# A nanobody against dihydrodipicolinate reductase from Alkalicaulis satelles

Target sequence: MKTVLFGAASALLLAAASFASPAGQVFEVTETNTAYTVSFDAEGGYVIETADGSATGVWTLEEGVLCLTAADTGENRCAPWTDLEVGQSDVTTDWSEDGAAISITRIE

Starting nanobody, numbered sequentially along the chain: QVQLQESGGGLVQAGGSLRLSCAASGSISLFLQVTWYRQAPGKQREWVATMFSGGITDYASSVEGRFTLSRDNAKNTVYLQMNSLKPEDTAVYYCNLRGFFGSYWGQGTQVTVSS

The predicted pose of the binder on its target:
Amino acid sequence: MKTVLFGAASALLLAAASFASPAGQVFEVTETNTAYTVSFDAEGGYVIETADGSATGVWTLEEGVLCLTAADTGENRCAPWTDLEVGQSDVTTDWSEDGAAISITRIE
Amino acid sequence: QVQLQESGGGLVQAGGSLRLSCAASGSISLFLQVTWYRQAPGKQREWVATMFSGGITDYASSVEGRFTLSRDNAKNTVYLQMNSLKPEDTAVYYCNLRGFFGSYWGQGTQVTVSS
Repeated sequence: MKTVLFGAASALLLAAASFASPAGQVFEVTETNTAYTVSFDAEGGYVIETADGSATGVWTLEEGVLCLTAADTGENRCAPWTDLEVGQSDVTTDWSEDGAAISITRIE
Repeated sequence: QVQLQESGGGLVQAGGSLRLSCAASGSISLFLQVTWYRQAPGKQREWVATMFSGGITDYASSVEGRFTLSRDNAKNTVYLQMNSLKPEDTAVYYCNLRGFFGSYWGQGTQVTVSS
């Protein structure tokens, strides 16, 4: 007669690195007459959605620098990562090639 | 890499019409705006018109009411319909596409309006 007892299997999940990261976050980006969203997953993927369509690629974060690489073209762009709370906005030129300011708001 | 090609320029008599095209090869689902500029010999480059993602348009006062931007999403192409052309519209017309990863210029297409 064997009694099967319930076993508590403790899976020790490694905490994410202490660096703030975009994983699981969604941002709204706005500038004059243009708005789009960027969402980041935990597997290193991103999705950019505009009124006209969407595109995907991969993101990396190394020493506070966020890099995006487009899946279709291989184009790459990097800028310093700044952590925001949900509902906070930042105005930056870091993601603008010609120096125009954009507004970034974390919405999730 | 995105490659940008203008077409549709040519010689036309005053009062005539032309349709310029600005076509991107590769993926342009992420264009944020497309701008037409023009430059006549000996003059500074002049802004003509801008289409923003989502379809909002803006025009220089010198062309408003005569020029119309439109888009064909299936072809990744923005058009500049130019009606009621005048000799002062004679110029090389340039398309600038601004996307998320940078901006791109075509080589230009010549428009010549004879009187």

All structures and binding effects described here were computed, and none was measured in an experiment.

## CDR3 beside target E75 and E97

The first mutant carried Y104->P in the binder's CDR3, where the tyrosine had formed a hydrogen bond with target E75. Predicted binding was greatly diminished, and the starting design remained the parent sequence, the best so far and the basis for further substitutions. The mutant could not be placed reliably on the target. Proline has no donor to offer a carboxylate and also restricts the backbone, either of which may have mattered.

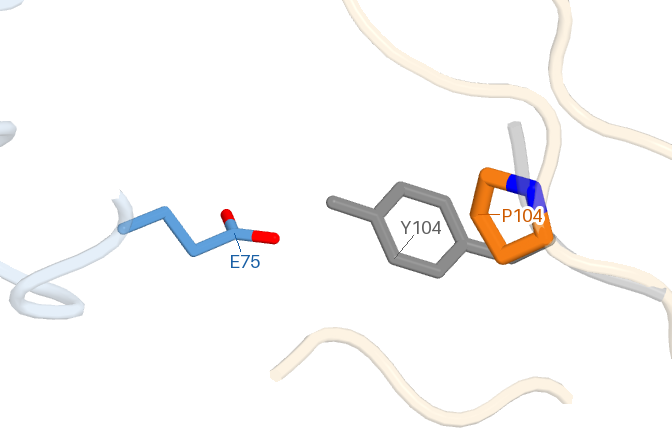
Y104->P overlaid on the parent pose near target E75, with the old side chain gray, the new one orange and target residues blue. Dashes in these pictures mark polar contacts in a single prediction; the discussion ignores those that don't recur across predictions.

The next mutant combined S103->T with Y104->I. The backbone of binder S103 had hydrogen-bonded to target E97, next to the tyrosine's bond with E75. Computed affinity went far down, and both substitutions were discarded. No dependable pose emerged. Isoleucine's side chain cannot hydrogen-bond, but the pairing left the responsibility of each change open.

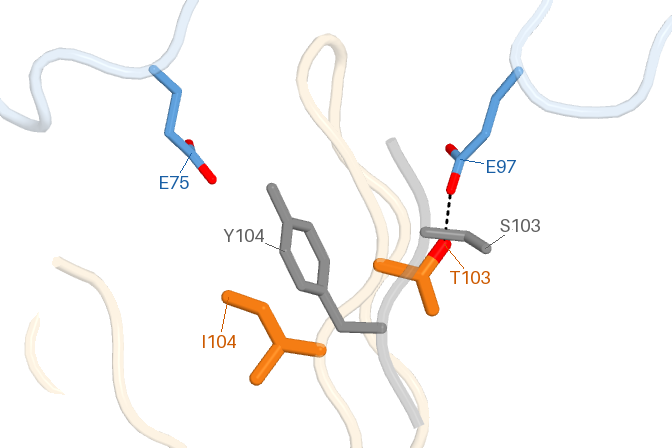
S103->T and Y104->I near target E75 and E97.

## CDR1 and CDR2 around target N33 and residues 50 to 55

I28->F and L30->F were introduced together in CDR1. Binder I28 had made no lasting contact, while L30 rested against target A55. With both present, the binder's hold was expected to loosen severely, so the parent sequence was kept. The model found no convincing arrangement of the complex. The added rings may have crowded the loop, although neither was tested alone.

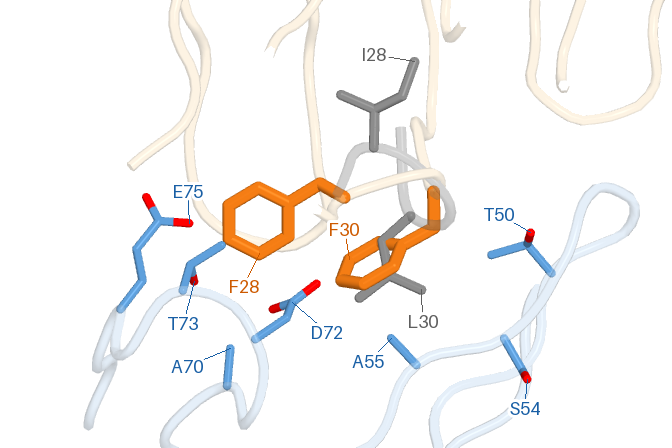
I28->F and L30->F overlaid on the parent pose near target T50, S54, A55, D72 and T73.

In CDR2, F52->M replaced a ring that lay against target N33. Modelled binding was enhanced, and this mutant became the parent sequence. Methionine kept the N33 contact. Elsewhere, binder S29 traded its hydrogen bond with target T50 for bonding with D72, and L30 settled against T50, while binder I56 lost target N33 and F100 lost L68. These scattered changes gave no clear reason to think methionine itself suited the site better.

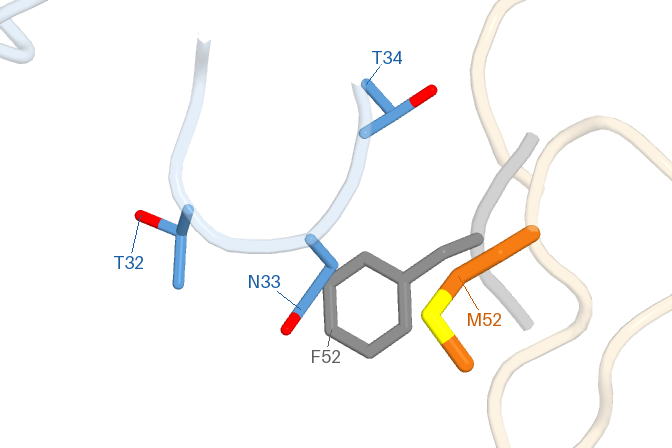
F52->M beside target T32, N33 and T34.

F31->L in CDR1 was paired with G54->R in CDR2. Binder F31 had only grazed target D52, whereas the G54 backbone hydrogen-bonded to it. Predicted affinity fell steeply, and neither substitution was retained. L31 had no steady partner, and R54 kept the backbone bond and lay against target A51 without forming a salt bridge. Binder L30 lost target D52 and G53, and S29 lost its backbone bond to D72, although some packing was gained elsewhere. Either substitution could have disturbed the seating of CDR1.

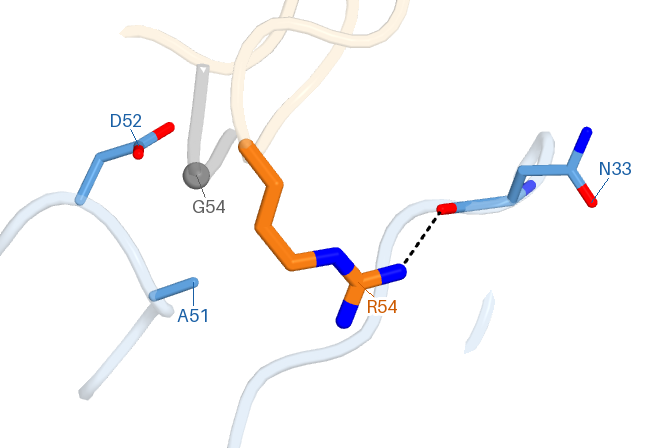
G54->R near target N33, A51 and D52.

## The acidic surface facing CDR3

G102->D added a carboxylate to CDR3 where the glycine had just brushed target E97. With aspartate there, the binder's grip was predicted to weaken greatly, and the parent sequence stood. The pose shifted, and D102 sat close to target E75 and E97. Repulsion between like charges was the likely cause, perhaps compounded by the loss of glycine's flexibility.

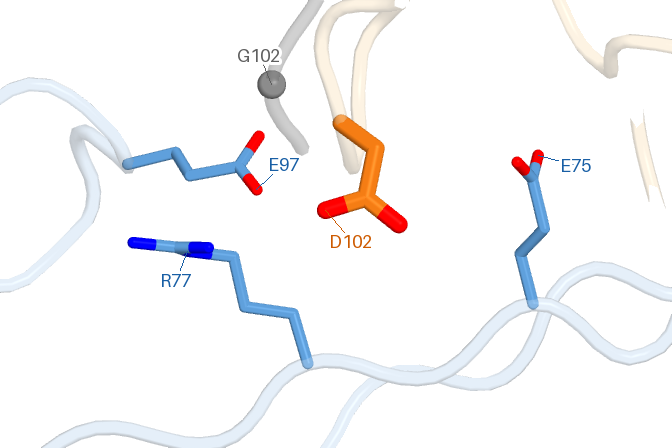
G102->D among target E75, R77 and E97.

Y104->I was then tried alone. In the parent sequence, this tyrosine both hydrogen-bonded to target E75 and packed against it. Computed binding was sharply diminished, and the tyrosine stayed. The complex had no trustworthy pose, so isoleucine was damaging even without S103->T. A purely nonpolar side chain seemed a poor partner for the glutamate.

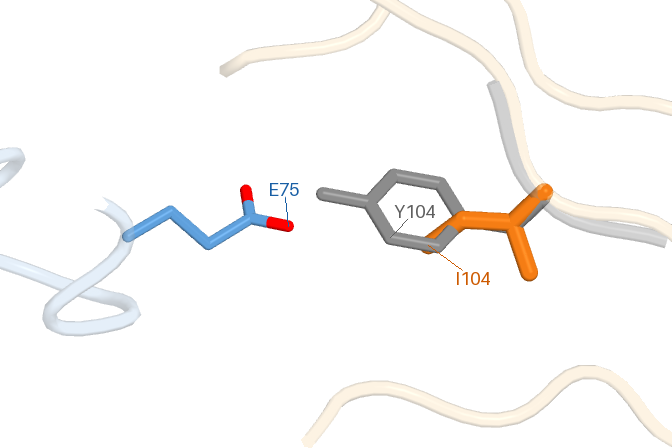
Y104->I overlaid on the parent pose beside target E75.

## Hydrophobic contacts with the target's strands

L30->V in CDR1 was combined with F101->L in CDR3. Binder L30 had touched target T50, D52, G53, S54 and A55, while F101 lay against L68, A70, E75 and R77. Predicted affinity went up, and the double mutant became the parent sequence.

V30 kept the leucine's partners except D52, and L101 exchanged R77 for T69. The neighboring binder F100 left target T50 and gained V38, Y46 and L68. The smaller side chains may have let that ring settle further into a hydrophobic patch, but the gain could not be assigned to either substitution separately.

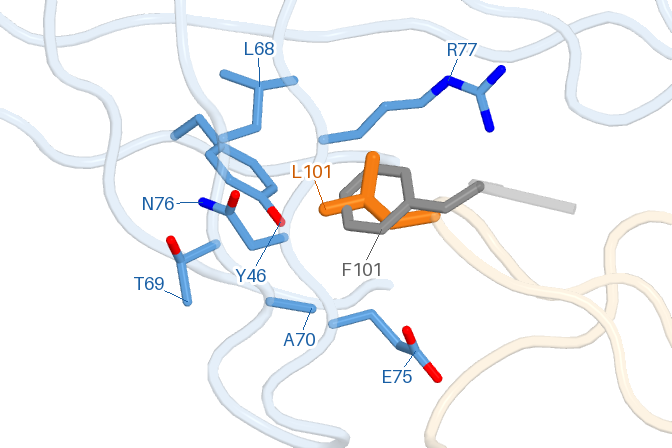
F101->L near target Y46, L68, T69, A70, E75 and R77.

L32->F changed the CDR1 leucine that packed against target Y36. With phenylalanine in place, the binder's hold was expected to slacken drastically, and the substitution was dropped. No reliable pose was obtained. An aromatic ring can stack well on a tyrosine, but this site may have required the shape of leucine.

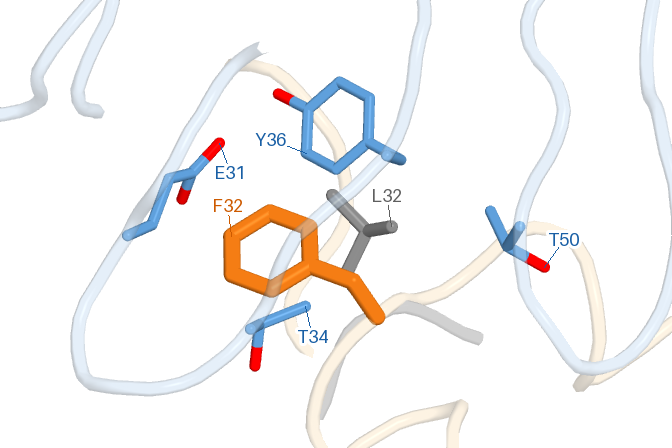
L32->F overlaid on the parent pose near target E31, T34, Y36 and T50.

L32->M put a flexible, unbranched chain in place of the same leucine against target Y36. Modelled binding was again much diminished, leaving the parent sequence unchanged. The binder's placement was uncertain here too. Methionine is hydrophobic and close to leucine in volume, which suggested that compact branching mattered beyond hydrophobicity alone.

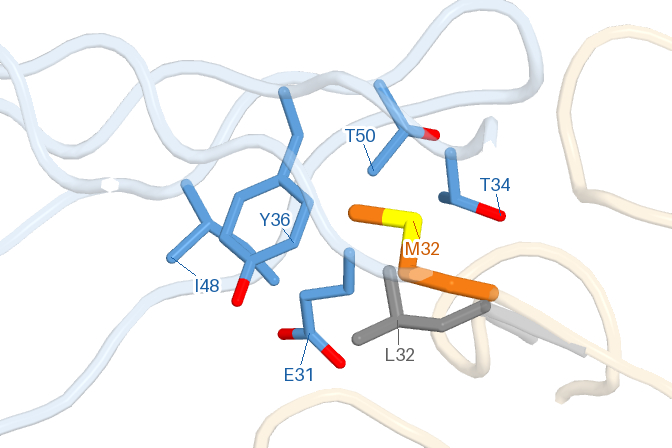
L32->M overlaid on the parent pose near target T34, Y36, I48 and T50.

Another mutant joined L32->H to G55->V, changing both the binder's contact with target Y36 and a CDR2 glycine that lightly touched target D52. Computed affinity dropped a long way, and the pair was set aside. The model gave no credible pose. Histidine fitted the pattern of poorly tolerated replacements for L32, though valine could also have strained the CDR2 backbone.

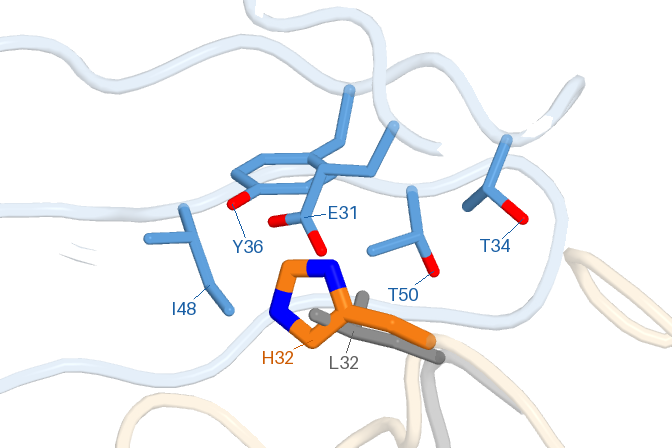
L32->H overlaid on the parent pose near target E31, T34, Y36 and I48.

## CDR2 against target N33

M52->F restored the binder's original residue where methionine had been packing on target N33. With the ring back, the hold was predicted to tighten, and this mutant became the parent sequence, retaining V30 and L101. F52 touched N33, and binder I56 regained its contact with that residue.

The opposite substitution had also been favored, before positions 30 and 101 changed. The preference may therefore have depended on the rest of the binder, or reflected variability in the predictions. The contacts did not settle which.

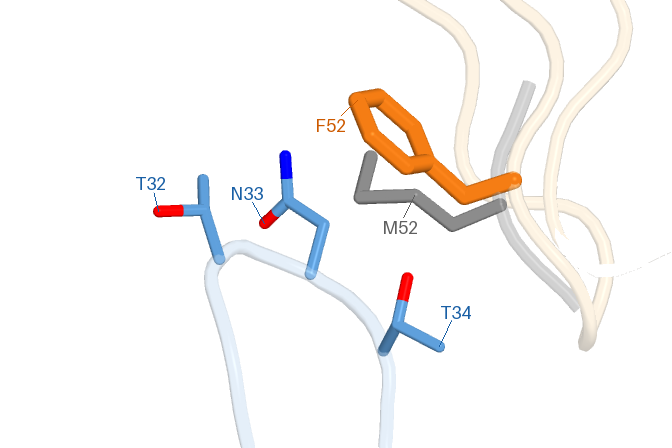
M52->F beside target T32, N33 and T34.

## The hydrophobic patch and its polar neighbors

F100->V shortened the CDR3 side chain that spanned target Y36, V38, Y46, I48 and L68. Predicted binding was diminished, and phenylalanine was kept. Valine reached only Y36 and I48, and binder V30 also lost target A55. Although still hydrophobic, valine was probably too small to cover this patch of strand residues.

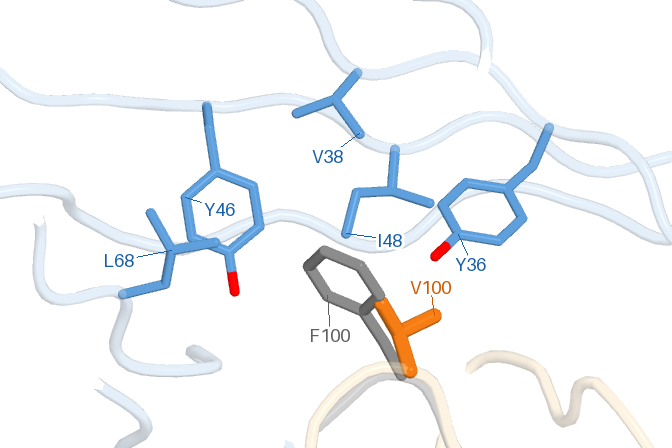
F100->V against target Y36, V38, Y46, I48 and L68.

R98->K exchanged one basic residue for another in CDR3, where the arginine had formed a salt bridge with target E31. Computed affinity stayed about level, so the parent sequence kept arginine. Lysine preserved the bridge and made another with target D98, without an evident benefit. Positive charge appeared to matter more than the group that carried it.

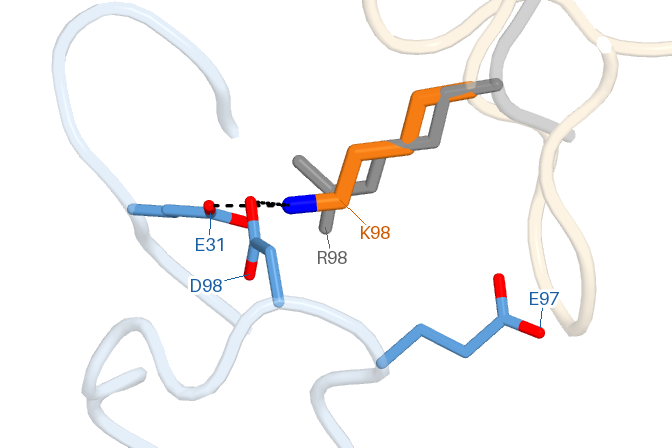
R98->K near target E31, E97 and D98.

L32->W placed the largest aromatic side chain at the CDR1 position where leucine met target Y36. With tryptophan present, the binder's hold was expected to loosen greatly, and leucine remained. Once more the complex could not be modelled with confidence. Rings and a flexible chain had now fared alike, consistent with a site that fitted leucine closely.

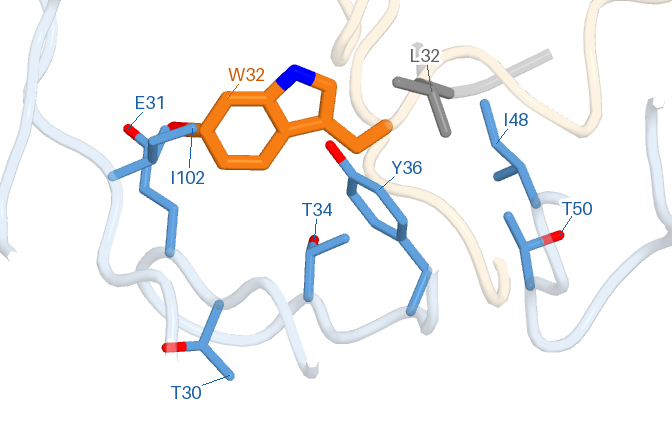
L32->W overlaid on the parent pose near target E31, T34, Y36, I48 and T50.

Y104->N offered a small polar side chain in place of the CDR3 tyrosine that bonded to and packed against target E75. Modelled binding was diminished, and the parent sequence was retained. Asparagine kept the hydrogen bond but not the packing, and binder S27, I28 and V30 lost target D72, T73 and A55, respectively. The setback was milder than those with proline or isoleucine on earlier parents, suggesting that the hydrogen bond helped maintain the pose and the ring added support.

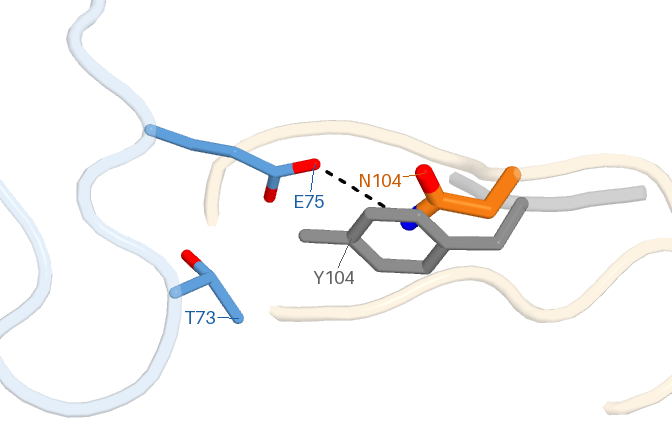
Y104->N near target T73 and E75.

## What this target wants from a binder

The best design was the parent sequence produced by M52->F, which differed from the start only by L30->V and F101->L. It had a confidently modelled interface and far better predicted binding than the starting nanobody.

Its sequence: QVQLQESGGGLVQAGGSLRLSCAASGSISVFLQVTWYRQAPGKQREWVATMFSGGITDYASSVEGRFTLSRDNAKNTVYLQMNSLKPEDTAVYYCNLRGFLGSYWGQGTQVTVSS

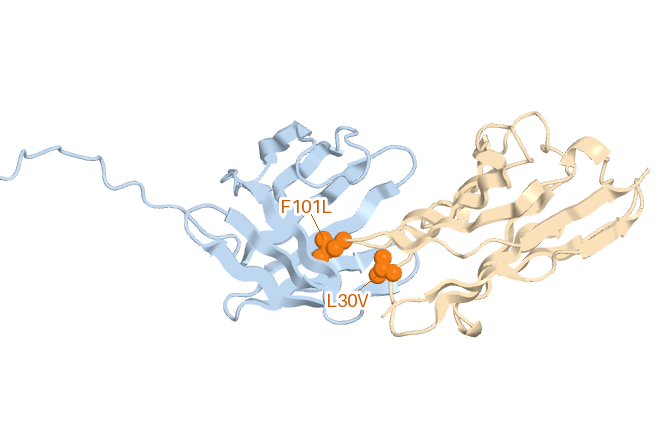
The whole final complex, with the target pale blue, the binder pale orange and the side chains that differ from the start as orange spheres.

The predictions favored a large hydrophobic side chain at binder position 100, with phenylalanine covering target Y36, V38, Y46, I48 and L68. They also favored leucine at 32 against Y36, and the combination of valine at 30 and leucine at 101. Phenylalanine or methionine could serve at 52 against target N33, with phenylalanine preferred in the final background.

Among polar contacts, they favored tyrosine at binder position 104, both bonding to and packing on target E75, and accepted arginine or lysine at 98 opposite E31. The best design also engaged target D52 through binder S53, G54 and R71, D72 through S29, and E97 through S103, although these contacts were not tested in isolation.

The predictions argued against negative charge at binder position 102, a small side chain at 100, aromatic residues or methionine at 32, and replacing Y104, especially with a residue unable to hydrogen-bond. The pairs I28->F with L30->F and F31->L with G54->R were also strongly disfavored.